Target: the omega subunit of DNA-directed RNA polymerase from Nautilia profundicola: MRIEQINARALEKVNYDRYLLSQAIAKRVNELINGAKPLIELPKPNMQLTEIATLEIAEGLVKVKEV
Starting binder, a nanobody, numbered sequentially along the chain: QVQLVESGGGLVQAGGSLRLSCAVSGRTLSVVFVGWFRQAPGKEREFVAGIRLLTGRTYVADSAKGRFTISRDNAKNSVYLQMDSLKPEDTALYYCAAMKNGPEDYLRRVDGYDYWGQGTQVTVSS

Folding the sequences together gives this model.
């Protein structure tokens, strides 16, 4: 699994708005800290929460707030 | 604006093998999951196998488990279905389909897919 491909798809999901992506990742990381379950079976052991959140966004599983 | 084109179908004898290809074009970064479905005459379209393009995680229907293998080549924007030990019951029109958003409970459902190919015929004779 290539991180650059994950990042590219995550950016596509937010219409290439890097600040929106950063906000979406931070929000989802906080949900995971508070006990939310990952929305996808994790492909590796020991993934960091930011990696999980970014992958979930890239897979189109996280709703991103539009302004 | 994603297009899917299947190829590799044909006539094969029982016990034989075929490899189907699905070429994905257009807005390929928007697609996260590709699935293969099949439809025999008089039957509903049913899930065969699928793959998450980012993680490589595969999903295979019970009827195909152990016989069919799905794989991807992200550089070529292509997904392949290797079908081994083919049976007359595998005779069907095979479709590839793609999802923009891949929630786990929709991966095997026809209504979860946003784009569809035209299909490629597989005929297995005894």
């Amino acid at each position: 699994m290539r991180i650059e491909q994950i990042n590219a798809r995550a950016l596509e999901k937010v219409n290439y708005d890097r600040y929106l992506l950063s906000q979406a990742i931070a929000k989802r990381v906080n949900e995971l800290i508070n006990g939310a379950k990952p929305l996808i079976e994790l492909p590796k052991p020991n993934m960091q929460l930011t990696e999980i959140a970014t992958l979930e966004i890239a897979e189109g599983l996280v709703k991103v707030k539009e302004v | 604006q994603v297009q899917l084109v299947e190829s590799g179908g044909g006539l094969v004898q029982a016990g034989g093998s075929l490899r189907l290809s699905c070429a994905v074009s257009g807005r390929t970064l928007s697609v996260v999951f590709v699935g293969w479905f099949r439809q025999a005459p008089g039957k509903e379209r049913e899930f065969v196998a699928g793959i998450r393009l980012l993680t490589g995680r595969t999903y295979v229907a019970d009827s195909a488990k152990g016989r069919f293998t799905i794989s991807r080549d992200n550089a070529k924007n292509s997904v392949y279905l290797q079908m081994d030990s083919l049976k007359p019951e595998d005779t069907a029109l095979y479709y590839c389909a793609a999802m923009k958003n891949g929630p786990e409970d929709y991966l095997r459902r026809v209504d979860g897919y946003d784009y569809w190919g035209q299909g490629t015929q597989v005929t297995v004779s005894s």

Every structure and outcome below is a prediction model's view of the interface, computed rather than measured in a laboratory.

## Trial 1: R27Y

The incumbent, meaning the best design so far, is the starting nanobody. In its CDR1, what happens if the positively charged R27 becomes an uncharged, aromatic tyrosine?

Result: R27Y is predicted to be tolerated, with no real change, and the incumbent stays. R27 forms a salt bridge with the target's E12, and Y27 has no lasting contact of its own. The backbones of the binder's T28 and L29 each gain a hydrogen bond to the target's R9, which may offset the lost charge pair.

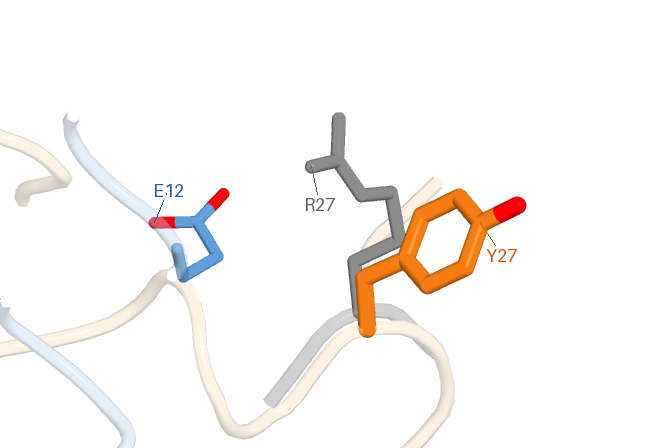
R27Y near the target's E12, with the old side chain in gray, the new one in orange and the target in blue. Dashes in these pictures mark polar contacts in a single prediction; the description keeps to bonds found in a majority of the models.

## Trial 2: L53G and N101S

Two replacements arrive together: L53G strips a CDR2 residue of its side chain, and N101S puts a smaller polar residue in CDR3. How does the pair fare?

Result: the pair scores below the incumbent and is dropped. L53 only grazes the target's R9, while N101 packs against the target's G60. The model settles on no reliable placement for the double variant, so its contacts can't be read, and this trial alone can't say which replacement does the harm.

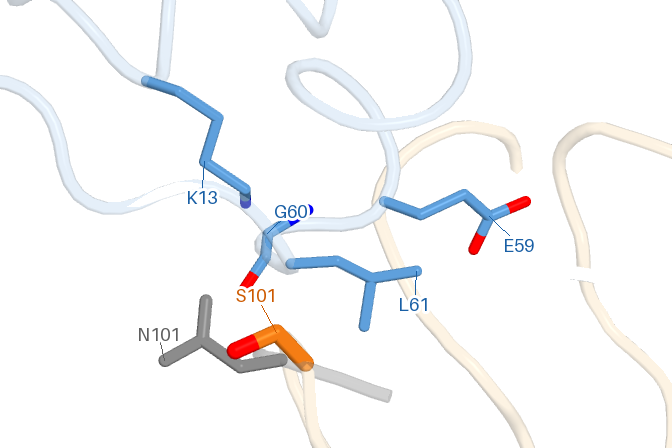
N101S laid onto the earlier design's pose, near the target's K13, E59, G60 and L61.

## Trial 3: R52K and L54Y

Both replacements fall in CDR2. R52K keeps the positive charge on a different side chain, and L54Y trades an aliphatic residue for a larger aromatic one with a hydroxyl. Does the loop accept them?

Result: the pair is predicted to destabilize the complex, and the incumbent stays. R52 pairs with the target's E59 and packs on its I40. L54 nestles among the target's Q5, I6, R9, L55, A58 and E59. With the variant's pose uncertain, one possible reason is that tyrosine is too bulky for L54's place, but R52K could equally be at fault.

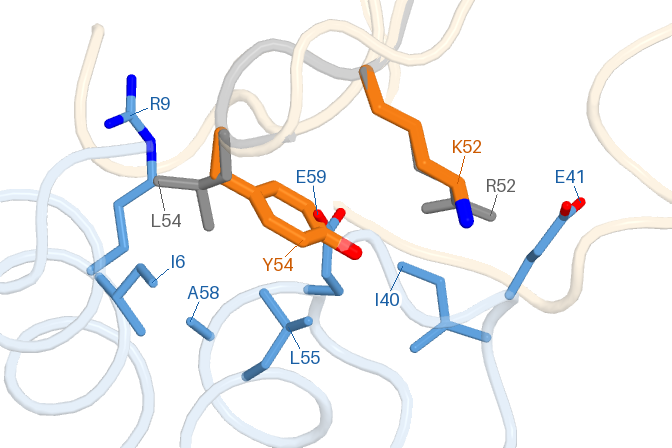
R52K and L54Y laid onto the earlier design's pose, near target residues including I6, R9, I40 and E59.

## Trial 4: R52P

Now position 52 changes alone, from a long, charged arginine to a compact, uncharged proline. Can CDR2 do without the arginine?

Result: by the model, R52P is less likely to bind, and it is not kept. Proline has no charge with which to replace R52's salt bridge to the target's E59, which probably contributes to the loss. The model gives no dependable pose to show what else shifts.

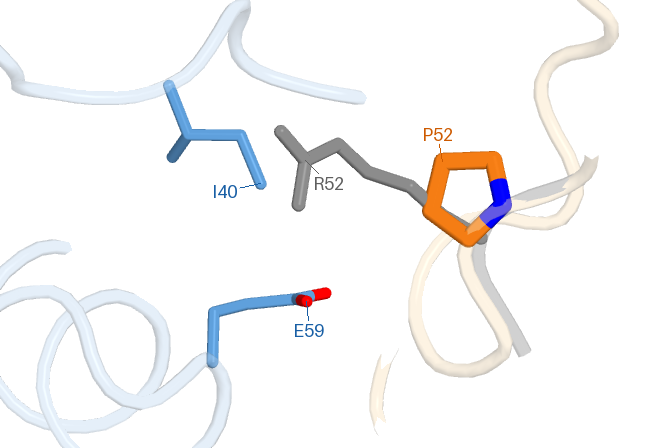
R52P laid onto the earlier design's pose, near the target's I40 and E59.

## Trial 5: R57P

The same kind of swap moves to the far end of CDR2. Does R57 matter as a charged residue, or will proline serve?

Result: R57P is predicted to be damaging, and the incumbent stands. R57 forms a salt bridge with the target's E41, and an uncharged proline can't. That loss is a likely reason for the drop, though the variant's own placement remains unclear.

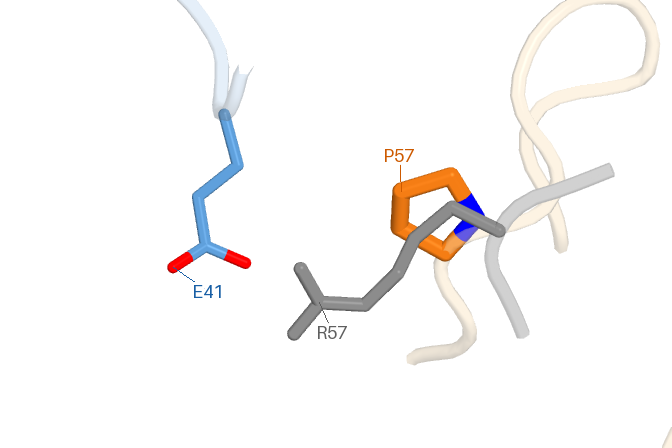
R57P near the target's E41.

## Trial 6: N101S

N101S returns, this time without L53G. What does serine do in CDR3 by itself?

Result: N101S is predicted to be advantageous and becomes part of the new incumbent. Where N101 only packs on the target's G60, the side chain of S101 packs there and also hydrogen-bonds to G60's backbone. That added bond plausibly explains the gain. The result also points back to L53G as the harmful half of trial 2.

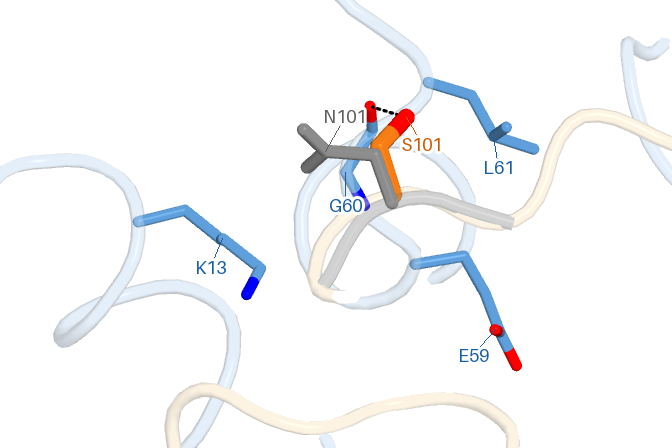
N101S near the target's K13, E59, G60 and L61.

## Trial 7: L29I and L54I

Leucine and isoleucine have the same atoms but branch at different points. What if one in CDR1 and one in CDR2 both switch to isoleucine?

Result: the pair scores above the incumbent, and both replacements are carried forward. I29 still packs on the target's R9 and E12, and its backbone now hydrogen-bonds to R9. I54 keeps I6, R9 and A58, gives up Q5, and picks up M1 and E59. The changed branching may suit the surface better, but the pair doesn't show how the credit divides.

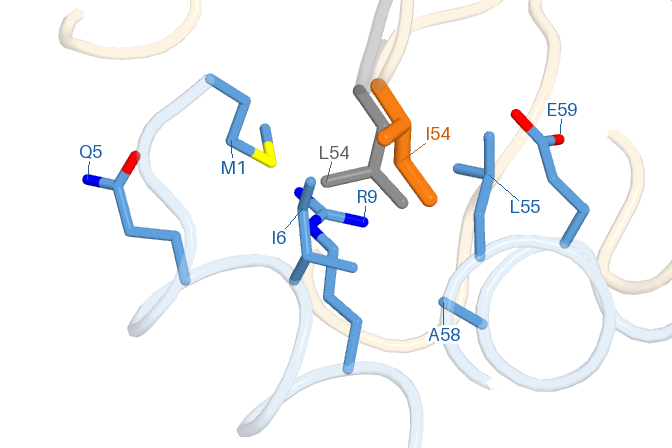
L54I near target residues including M1, Q5, I6, R9 and E59.

## Trial 8: R52I

Position 52 comes up again, with a greasy isoleucine in place of arginine. Could an apolar side chain do the job?

Result: R52I is predicted to destabilize the complex severely, so R52 remains. In the incumbent, R52 holds a salt bridge with the target's E59. Isoleucine carries no charge to answer that glutamate, a probable part of the problem, and the model finds no trustworthy pose for the variant.

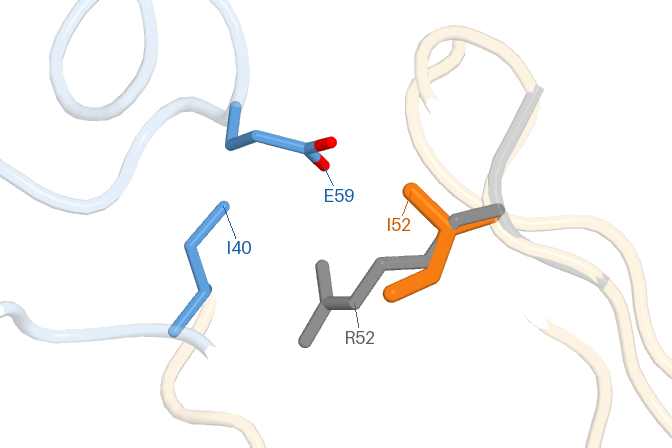
R52I laid onto the earlier design's pose, near the target's I40 and E59.

## Trial 9: I54L

Here the CDR2 half of trial 7 is reversed while I29 stays. Does position 54 care which isomer it holds?

Result: I54L brings a predicted loss, and I54 is retained. Leucine returns to Q5 on the target and loses the contacts with M1 and E59, while I6 and R9 and A58 are kept. The likely reading is that isoleucine's shape fits this patch better, so L54I contributed to the earlier gain.

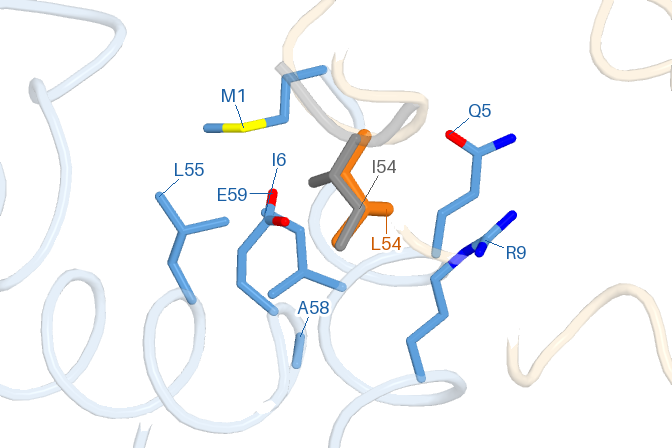
I54L near target residues including M1, Q5, I6, R9 and E59.

## Trial 10: I54L and G102A

I54L appears once more, joined by G102A, which adds a single methyl group in CDR3. Does the company change the outcome?

Result: the pair scores below the incumbent and goes no further. L54 shows the same altered packing as in trial 9. A102 keeps the backbone-to-backbone hydrogen bond with the target's E59, and T28 gains a backbone bond to R9. I54L alone is already unfavorable, so the effect of G102A remains unknown.

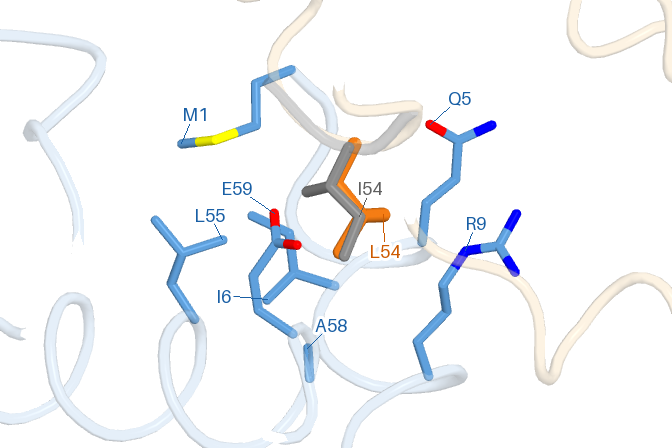
I54L near target residues including M1, Q5, I6, R9 and E59.

## Trial 11: I29V and S101N

I29V shortens the CDR1 side chain by one carbon, and S101N restores the original CDR3 asparagine. How much do two such modest replacements matter?

Result: together they are far less likely to bind, by the model, and the incumbent is unchanged. I29 packs on the target's R9 and E12, and S101 hydrogen-bonds to G60's backbone. Losing that serine bond may contribute, but the variant has no reliable pose, and the size of the drop can't be assigned to either replacement.

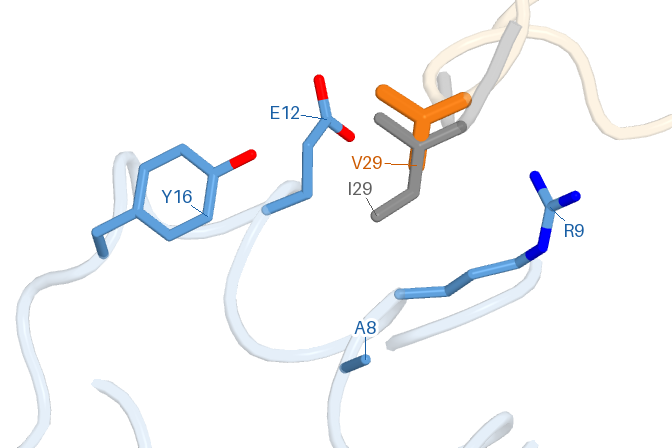
I29V near the target's A8, R9, E12 and Y16.

## Trial 12: V32R

In CDR1, a small apolar valine gives way to a long, positively charged arginine. Is there a use for another charge here?

Result: V32R is predicted to be highly damaging, and V32 stays. V32 packs on the target's E59, so an attractive charge pair might seem possible, yet the model produces no dependable pose. Arginine's much greater size is a plausible obstacle, though the contacts can't confirm it.

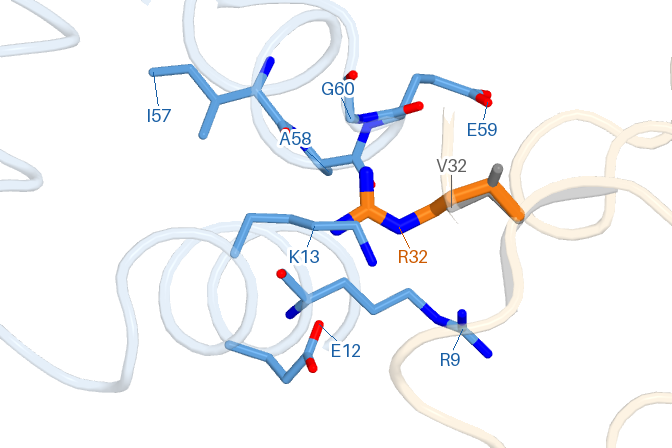
V32R laid onto the earlier design's pose, near target residues including R9, K13, E59 and G60.

## Trial 13: I29D

Position 29 now exchanges its apolar isoleucine for a negatively charged aspartate. What will the neighboring surface make of it?

Result: I29D scores far below the incumbent and is rejected. D29 sits close to the target's E12, and two negative charges repel, which probably drives the loss. The packing on R9 and the backbone bond to it disappear. A new hydrogen bond to Y16 and added packing of R52 on E59 don't make up for this.

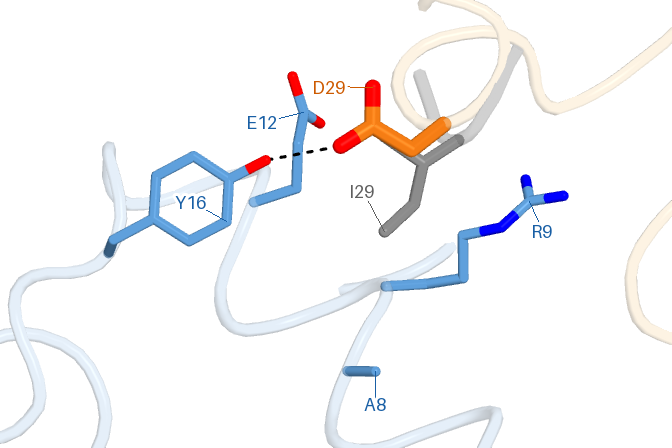
I29D near the target's A8, R9, E12 and Y16.

## Trial 14: E104I

E104, in CDR3, has no lasting contact with the target. What if this charged residue becomes an apolar isoleucine?

Result: E104I is predicted to stabilize the complex and joins the incumbent. I104 packs on the target's I40, and R52 also gains packing on E59. Pairing one apolar side chain with another is the likely source of the improvement.

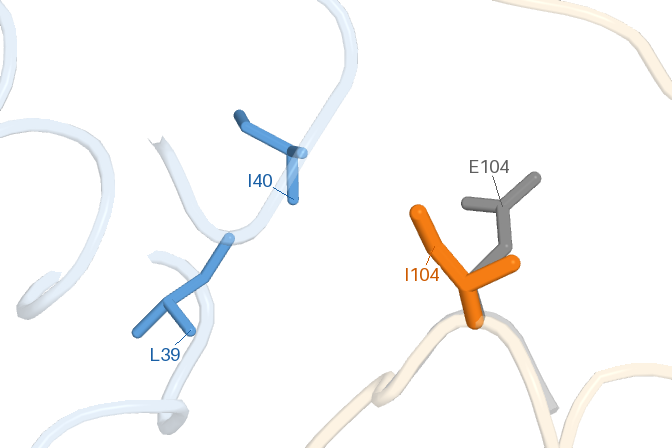
E104I near the target's L39 and I40.

## Trial 15: R57D

Position 57 is tested again, now with its charge reversed from positive to negative. Can aspartate stand in?

Result: R57D is predicted to be severely damaging, and R57 remains. The arginine packs on the target's E41 and forms a salt bridge with it. Aspartate would set like charge against like, a probable cause of the drop, although the variant's pose is not reliable.

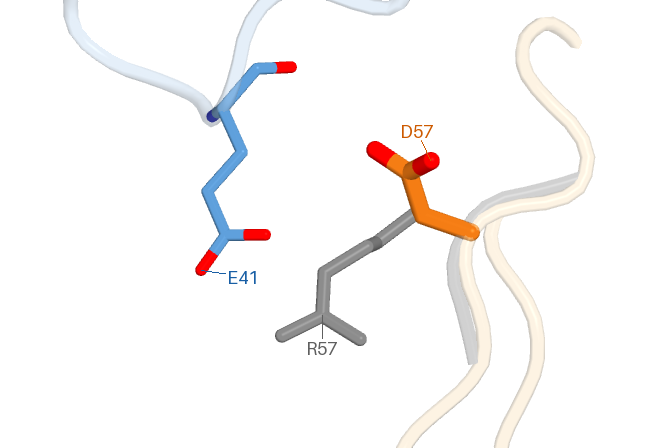
R57D laid onto the earlier design's pose, near the target's E41.

## Trial 16: S101Y

The small serine in CDR3 becomes a large aromatic tyrosine, which also carries a hydroxyl. Is the hydroxyl enough?

Result: S101Y brings a large predicted loss, and S101 stays. The serine packs on the target's G60 and hydrogen-bonds to its backbone. Tyrosine's bulk probably doesn't suit this close contact, but with no confident placement the model doesn't show where the ring goes.

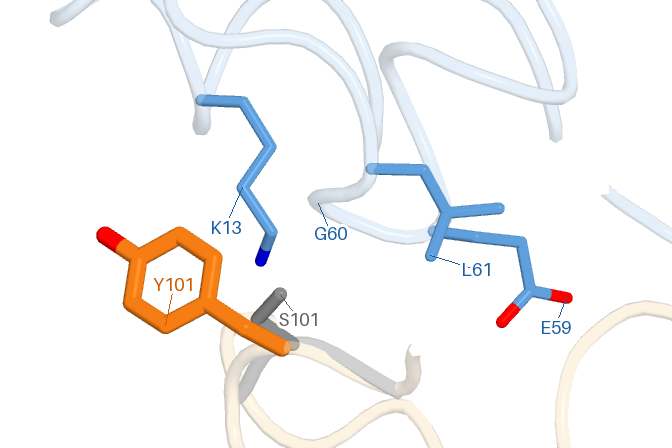
S101Y near the target's K13, E59, G60 and L61.

## The final design

The last incumbent is the overall best. It carries N101S, L29I, L54I and E104I, and it scores far above the starting design: QVQLVESGGGLVQAGGSLRLSCAVSGRTISVVFVGWFRQAPGKEREFVAGIRLITGRTYVADSAKGRFTISRDNAKNSVYLQMDSLKPEDTALYYCAAMKSGPIDYLRRVDGYDYWGQGTQVTVSS

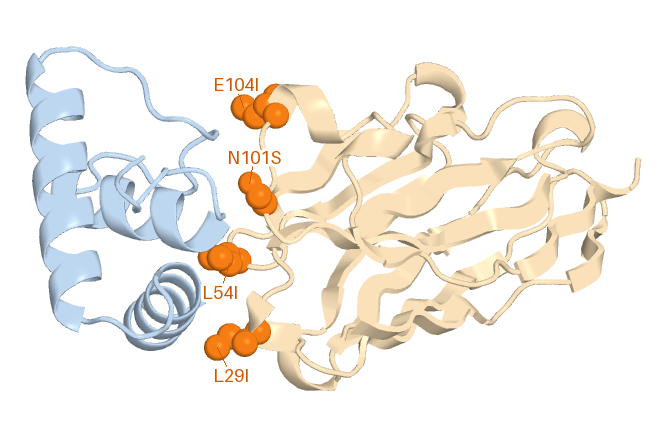
The whole final complex, with the target in pale blue, the binder in pale orange, and the side chains that differ from the start as orange spheres.

## What this target wants from a binder

The predictions favor positive charge opposite the target's acidic residues. Arginine at 52 faces E59 and arginine at 57 faces E41. Proline or isoleucine at 52, and proline or aspartate at 57, all score worse; lysine at 52 was seen only alongside L54Y, so it remains open. R27 also pairs with E12, but tyrosine is tolerated there.

They also favor well-shaped apolar side chains. Isoleucine at 54 beats leucine against I6, R9 and A58, and isoleucine at 104 gains I40. At 29, isoleucine belongs to a winning pair, though its own share is unproven; aspartate beside E12 is one to avoid. Valine at 32 is preferable to arginine.

At 101, a small serine that bonds to G60's backbone is favored over asparagine, and bulky tyrosine is best avoided. L53 is worth keeping despite its slight contact, since glycine there appears harmful. The backbone bonds from S30 and K100 to K13, from V31 to R9 and from G102 to E59 also help form the modelled interface, but no trial isolates their value.